The target is an anti-anti-sigma regulatory factor from Actinomadura.

Target sequence: MRTPFTTPSGISVKFSPRQTVLRLPAVFGLANYDDLRDCSRRLLDDGTPAMVLDLTGCEYCDPSTMEAILRLHIHVSEVDTPLSLRLPASGTVPRVCATTGVSRVVPVEETGADGPPTHLHGRFRR

Starting minibinder: MVSPEERRRHMERLNELYKDYYEKNPEEFEELVREAVGDPEFRRNFLKMNPGLEERFERYLRRR

Here is the predicted structure of the unmutated complex.
Amino acid sequence: MRTPFTTPSGISVKFSPRQTVLRLPAVFGLANYDDLRDCSRRLLDDGTPAMVLDLTGCEYCDPSTMEAILRLHIHVSEVDTPLSLRLPASGTVPRVCATTGVSRVVPVEETGADGPPTHLHGRFRR
Amino acid sequence: MVSPEERRRHMERLNELYKDYYEKNPEEFEELVREAVGDPEFRRNFLKMNPGLEERFERYLRRR
Repeated sequence: MRTPFTTPSGISVKFSPRQTVLRLPAVFGLANYDDLRDCSRRLLDDGTPAMVLDLTGCEYCDPSTMEAILRLHIHVSEVDTPLSLRLPASGTVPRVCATTGVSRVVPVEETGADGPPTHLHGRFRR
Repeated sequence: MVSPEERRRHMERLNELYKDYYEKNPEEFEELVREAVGDPEFRRNFLKMNPGLEERFERYLRRR
């Protein structure tokens, strides 16, 4: 199992046999955008079986956050790697994800689940 | 820091990404349309944020 690390812009990366979790910092800005892109590309090249983008610690997001997430989704889809979102239970972040359509396109993981990742579209959105 | 003008640019890029994505993934677009028929609030909000997809959305419904 690989050692967890944090990127220069504050993205925390943790590994498990089933997936790699990338946790976004409290404020996502343009400095994080390129770092997320580059980090995720390396992880995909290294053969991660799945990715989770964890926004539970994210306090601010905007259209640049949504663009970055959608671009990641497109990339993982091109290489057949599953991606899911981990969202805060309430607040601006899940609302922006819903209104922009990102949480409809990218599967949303059940908060606090320790078991296998599941597709939560029906439960979270519905 | 995100200005109102920068926010608008990101929204425009997001719209272009959705347009291109669903052009390349028509089966996923069909699934989106089927889900949206059962969810009027999602349909309204999504098409408001993605005006470039409305014509294709309506065209798909007419073919059914």

Every structure and every effect on binding described here is a computer prediction, not a measurement.

## Step 1: Y18I

True or false: with Y18I, the binder holds the target less well than its parent, the best design so far.

Prediction: False. It binds better, and Y18I is carried forward.

In the binder's first helix, Y18 lies against target L70, G101 and V105 and hydrogen-bonds to the backbone of T100, G101 and V102. Isoleucine keeps only L70 and G101, and binder L14 slips off target E67. Meanwhile, binder N45 reaches target T99, and binder N50 forms a hydrogen bond to the T100 backbone. A compact hydrophobic side chain may let this second part of the binder settle closer, making up for the tyrosine's lost bonds.

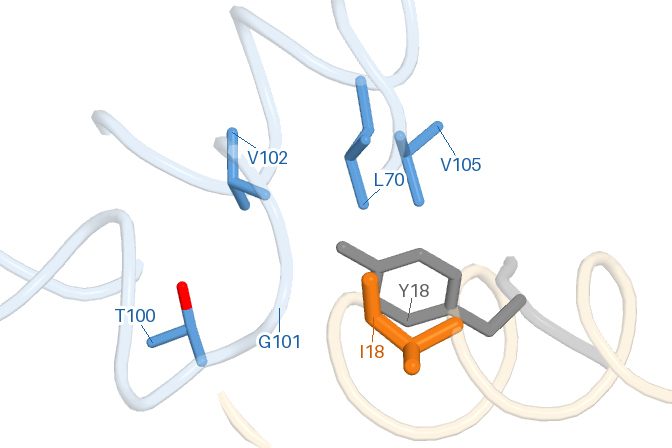
Y18I beside target L70, T100, G101, V102 and V105, with the old side chain in gray, the new one in orange and target residues in blue. Dashes in these pictures mark polar contacts in a single prediction; the description keeps to bonds found in a majority of the models.

## Step 2: V2Y, H10I and L32K

Do V2Y, H10I and L32K together do anything to binding?

Prediction: Yes, they weaken it drastically. The parent stays.

In the parent, V2 near the binder's tip touches target L30. Binder H10, in the first helix, meets target L30, P63 and S64 and hydrogen-bonds to E67, while binder L32, in the second, rests against target R104. The variant cannot be placed reliably on the target. Isoleucine cannot make the histidine's hydrogen bond, and lysine brings a positive charge near R104, but the blame cannot be assigned to any single mutation.

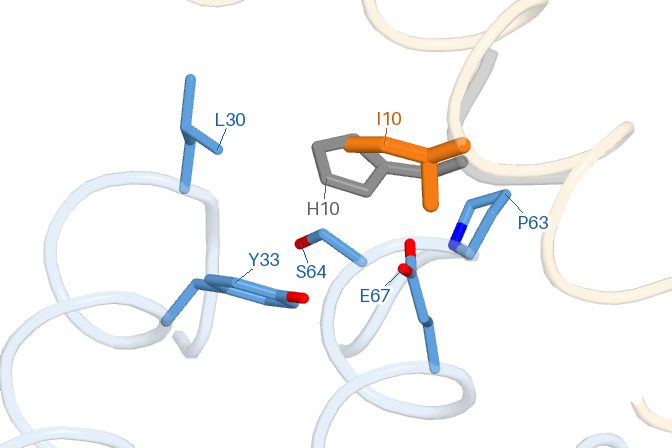
H10I overlaid on the parent's pose, with target L30, Y33, P63, S64 and E67.

## Step 3: M1G, I18N and L32P

Is the variant with M1G, I18N and L32P an improvement over the parent?

Prediction: No, it is a long way behind, and it is dropped.

Binder M1 only grazes target V27 and Y60, whereas I18 sits against target L70 and G101, and L32 against target R104. With all three changed, no trustworthy bound arrangement emerges. Asparagine puts a polar group in a largely nonpolar spot, and proline may disrupt the binder's second helix. Either could account for the loss.

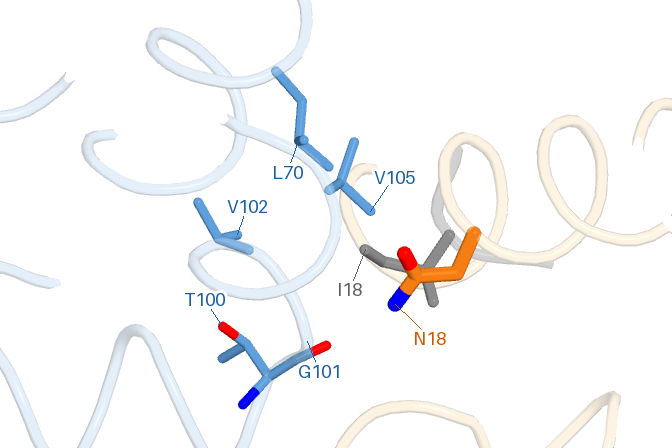
I18N overlaid on the parent's pose, with target L70, T100, G101, V102 and V105.

## Step 4: V2I

Would you expect V2I to loosen the binder's hold on the target?

Prediction: No, it tightens it, and this variant becomes the parent.

Position 2 lies in the loop before the binder's first helix. Valine touches target L30, and the slightly longer isoleucine touches target D62 instead. A nonpolar side chain has no special attraction to aspartate, so this exchange does not readily explain the gain.

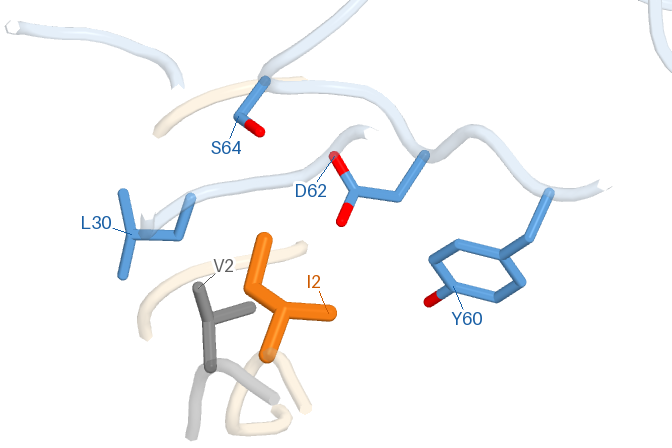
V2I with target L30, Y60, D62 and S64.

## Step 5: L14F

True or false: with L14F, the binder no longer binds as well as the parent.

Prediction: False. It binds about as well, and the parent keeps its leucine.

L14, midway along the binder's first helix, nestles among target M66, L70 and T100. Phenylalanine retains these neighbours and adds E67 and V102, while binder Y21 picks up target H73. The site seems to have room for a larger hydrophobic group, though the extra contact brings no clear benefit.

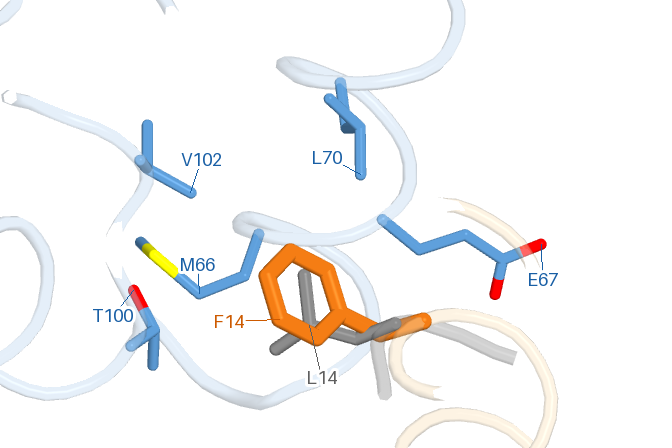
L14F among target M66, E67, L70, T100 and V102.

## Step 6: L17E

Does L17E do anything to binding at all?

Prediction: Yes, it weakens it severely, so L17 stays.

Binder L17, a helical turn beyond L14, lies against target L70 and R71. Glutamate might in principle pair with that arginine, but the variant has no dependable position on the target. The likely problem is that a charged group replaces the hydrophobic cover over L70, with target E67 nearby to repel it.

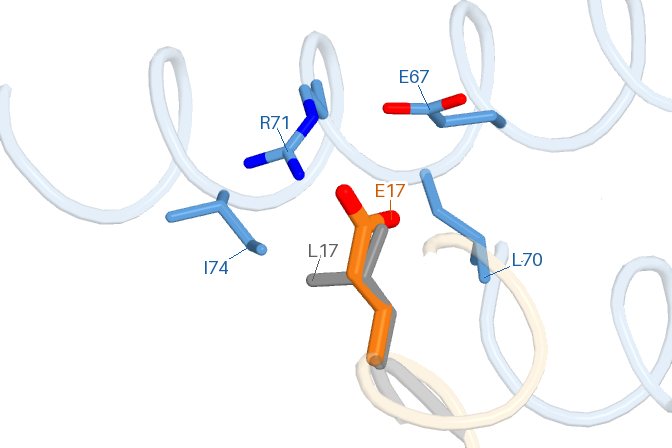
L17E overlaid on the parent's pose, with target E67, L70, R71 and I74.

## Step 7: F46M

Is the F46M variant an improvement over the parent?

Prediction: No, it is a step backward and is not kept.

F46, in the binder's third helix, covers target T100 and G101. Methionine gives up both and merely brushes T99. Glycine has no side chain, so it leaves backbone exposed for a flat ring to lie on. A slender, flexible methionine probably covers that surface poorly.

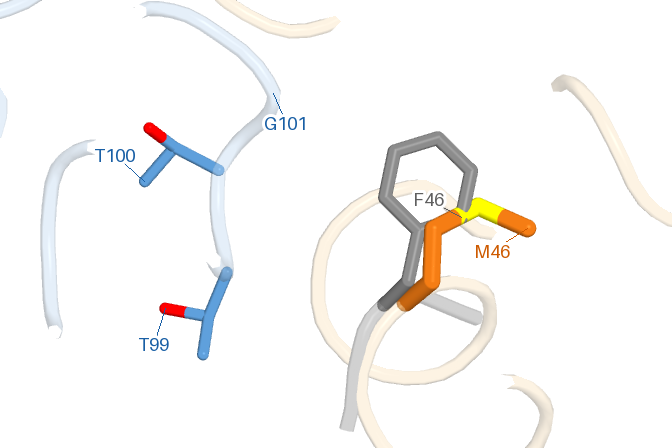
F46M near target T99, T100 and G101.

## Step 8: Y22D

Would you expect Y22D to loosen the binder's hold?

Prediction: Yes, it loosens it greatly. The parent is unchanged.

Binder Y22, late in the first helix, makes only glancing contact with target R104 and V105, yet with aspartate there the bound arrangement becomes uncertain. Such light contact hardly explains so large a loss. The ring may help hold the binder's own helices together, and aspartate is also a poor helix former.

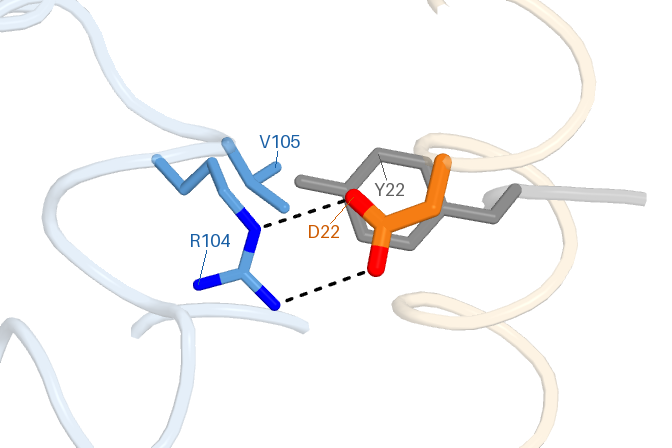
Y22D with target R104 and V105.

## Step 9: Y21M

True or false: with Y21M, the binder no longer binds as well as the parent.

Prediction: True, it binds far less well, and Y21 is retained.

Binder Y21, also in the first helix, rests on target V105. Methionine touches L70, I74 and F124 as well. Binder Y22 and N25 also reach target F124, and binder R7 hydrogen-bonds to target Y60. These additions do not explain the decline, though they may reflect a shift in how the binder sits. Touching more of the target need not mean a better predicted fit.

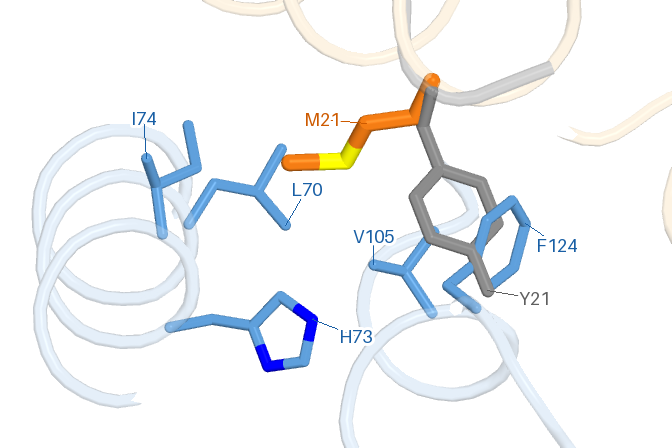
Y21M with target L70, H73, I74, V105 and F124.

## Step 10: F42Y, K48R and R56M

Do F42Y, K48R and R56M together do anything to binding?

Prediction: Yes, they strengthen it, and all three pass into the new parent.

In the binder's third helix, F42 leans on target R104. Tyrosine instead meets target A98 and hydrogen-bonds to its backbone, presumably through the added hydroxyl. Binder Y22 settles against target V105, while binder M1 leaves target Y60. Binder positions 48, in the third helix, and 56, in the fourth, have no lasting contact with the target before or after. The new hydrogen bond is a plausible source of the gain, but F42Y is not tested alone.

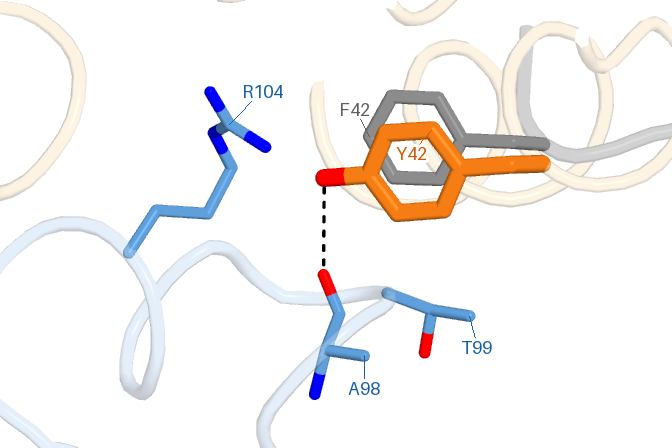
F42Y beside target A98, T99 and R104.

## Step 11: R13K

Is the R13K variant an improvement over the parent?

Prediction: No, it falls behind, and arginine stays.

Binder R13, in the first helix, lies against target E67. Lysine keeps both that contact and the positive charge. Elsewhere, binder I2 touches target D62, and binder Y42 loses its close fit against target A98. Arginine's longer reach and broad, flat tip may suit the glutamate better, although the local contacts show little difference.

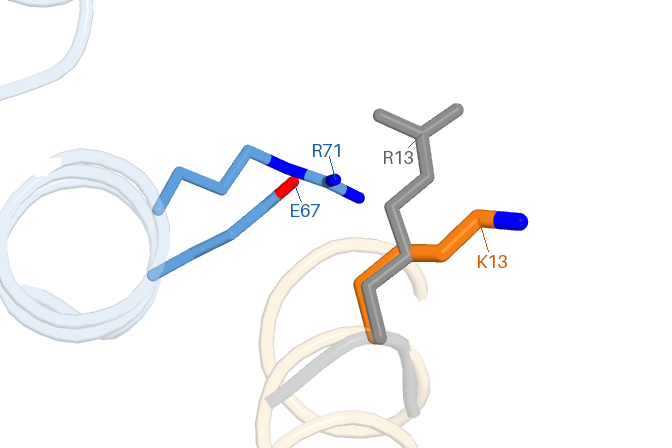
R13K with target E67 and R71.

## Step 12: H10R

Would you expect H10R to loosen the binder's hold?

Prediction: Yes, and by a lot. The mutation is discarded.

Binder H10 fits among target L30, Y33, P63 and S64 and hydrogen-bonds to E67. Arginine keeps only P63 and forms a salt bridge with target D62. Binder R13 gains a salt bridge to E67, but binder L14 moves off target L70 toward P63 and E67, and binder I18 loses target L70 and G101. The long arginine seems to displace the first helix, gaining charge pairs at the expense of hydrophobic contact.

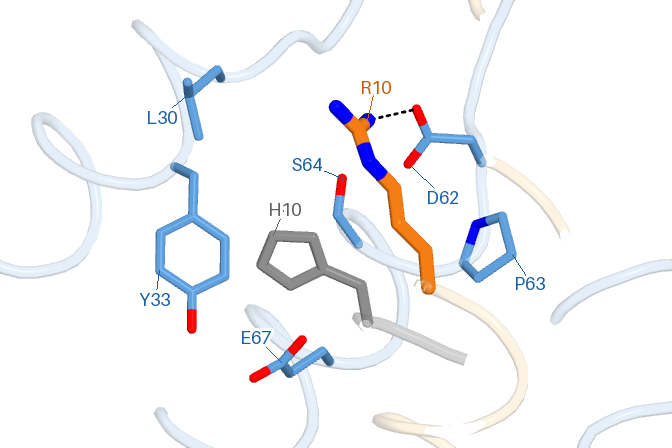
H10R with target L30, Y33, D62, P63, S64 and E67.

## Step 13: E6W, R13H and M49T

True or false: with E6W, R13H and M49T, the binder no longer binds as well as the parent.

Prediction: True, it binds less well, so none of the three is adopted.

Early in the binder's first helix, E6 skims target L30. Tryptophan lies against L30 and S64, while binder H10 loses L30, perhaps crowded out. Binder H13 stays against target E67 and hydrogen-bonds to it. In the third helix, T49 touches target T99 and T100 just as methionine does, and Y42 adds a hydrogen bond to target R104. Losing R13 may contribute, as in step 11, but the three effects cannot be separated.

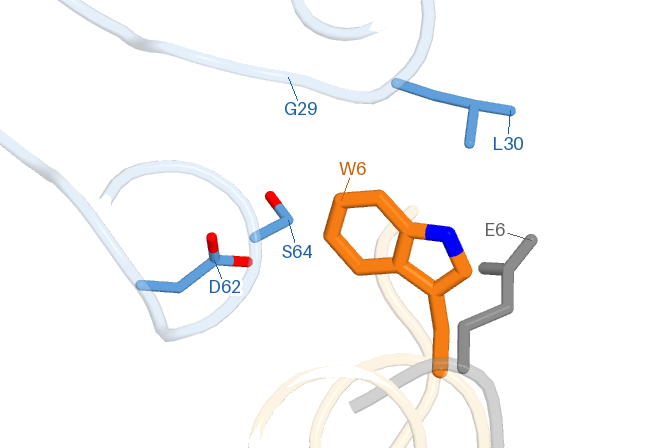
E6W near target G29, L30, D62 and S64.

## Step 14: F46W

Does F46W do anything to binding at all?

Prediction: Yes, it weakens it sharply, and the parent stands.

Tryptophan at binder position 46 keeps target G101 but exchanges T100 for R104. Binder Y42 leaves target A98, giving up its backbone hydrogen bond for one to R104. Binder I18 loses G101, and binder I2 touches target D62. The larger ring appears to unsettle its neighbours, which suggests that being aromatic is not enough here and that size matters too.

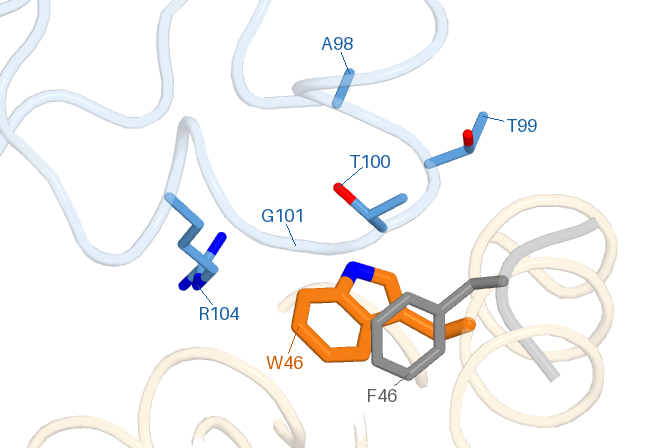
F46W with target A98, T99, T100, G101 and R104.

## Step 15: F46M

Is F46M an improvement now that the parent carries F42Y, K48R and R56M?

Prediction: No, it is a large step backward, and F46 remains.

This time methionine makes no consistent contact with the target, abandoning T100 and G101. Binder Y42 loses its hydrogen bond to the target A98 backbone, and binder H10 loses target L30 and Y33. New contacts from binder I2 to target D62 and binder Y21 to target H73 do not compensate. Together with steps 7 and 14, this suggests that phenylalanine's shape suits the site and helps position its neighbours.

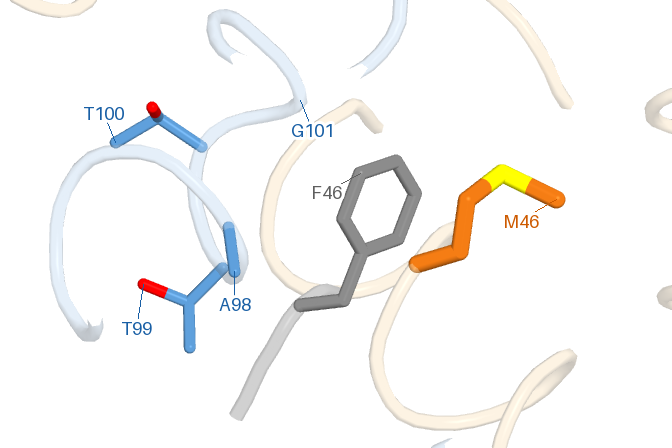
F46M beside target A98, T99, T100 and G101.

## Step 16: I18Q

Would you expect I18Q to loosen the binder's hold?

Prediction: Yes, it loosens it dramatically, so isoleucine is kept.

Binder I18 sits against target L70 and G101, and with glutamine in its place no convincing complex forms. Burying an amide is costly unless it finds hydrogen-bonding partners. This single mutation supports the idea that the site favors a mostly hydrophobic side chain, which also fits the loss seen with the I18N combination in step 3.

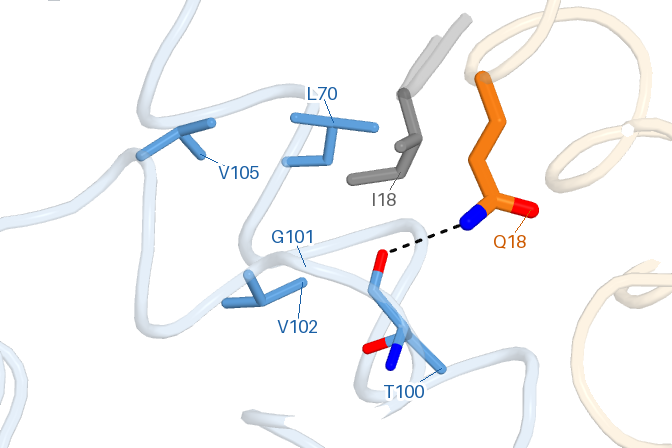
I18Q overlaid on the parent's pose, with target L70, T100, G101, V102 and V105.

## Step 17: M1Y, L14I and Y21F

True or false: with M1Y, L14I and Y21F, the binder no longer binds as well as the parent.

Prediction: True, it binds much less well, and the set is rejected.

Binder position 1 stays essentially clear of the target, and F21 rests on target V105 as tyrosine does. Binder I14 keeps target M66 and L70 but swaps T100 for P63 and E67. Binder H10 loses target L30 and Y33, Y42 shifts from target A98 toward R104, and I2 and I18 reach target D62 and V105, respectively. Isoleucine branches closer to the backbone than leucine or phenylalanine and may fit position 14 less well, but the missing hydroxyl at 21 or the new ring at 1 could also matter.

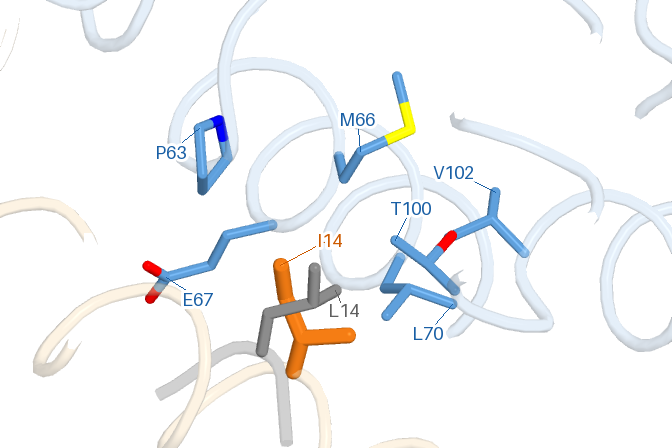
L14I among target P63, M66, E67, L70, T100 and V102.

## Step 18: R13Y

Does R13Y do anything to binding at all?

Prediction: Yes, it weakens it greatly, and the parent is retained.

Tyrosine replaces the binder's positive charge beside target E67 with a bulky neutral ring, and the variant finds no well-defined seat on the target. Since lysine also falls short, the preference is probably for arginine's shape as well as its charge.

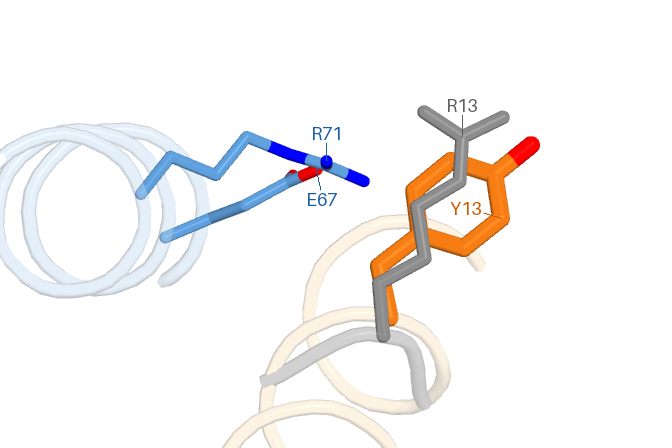
R13Y overlaid on the parent's pose, with target E67 and R71.

## What does this target want from a binder?

The best design overall comes from step 10. It carries V2I, Y18I, F42Y, K48R and R56M and is predicted to bind far better than the starting design, with a confidently modelled interface.

Final sequence: MISPEERRRHMERLNELIKDYYEKNPEEFEELVREAVGDPEYRRNFLRMNPGLEEMFERYLRRR

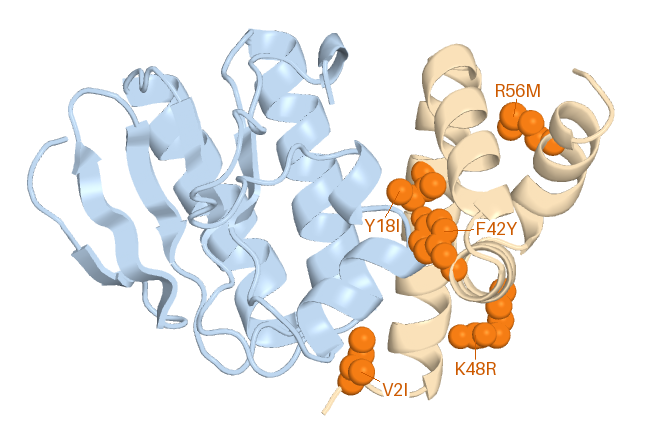
The whole final complex, with the target in pale blue, the binder in pale orange and side chains that differ from the start as orange spheres.

The predictions favor a hydrophobic stripe along the binder's first helix, with L14, L17 and I18 gathered around target L70. Position 14 accepts leucine or phenylalanine, and position 18 does best with the compact isoleucine. Beside this stripe, they favor H10 hydrogen-bonded to target E67, R13 against the same glutamate, and tyrosines at 21 and 22 by target V105. Isoleucine is preferred to valine at position 2, although it has no firm target contact in the final model.

On the third helix, the predictions favor F46 over target T100 and G101. The best design also anchors to the target's backbone, through Y42 at A98 and N50 at T100, though neither bond is tested in isolation. The same caution applies to binder R7 and M11 against target P63, N45 and M49 by target T99, and L32 and the salt-bridging E35 at target R104.

The predictions argue against glutamate at binder position 17, glutamine at 18, aspartate at 22, methionine at 21, arginine at 10, lysine or tyrosine at 13, and either a slimmer or a bulkier side chain at 46. Overall, they favor a close hydrophobic fit around target L70 and G101, and extra contacts or salt bridges elsewhere do not appear to make up for disturbing it.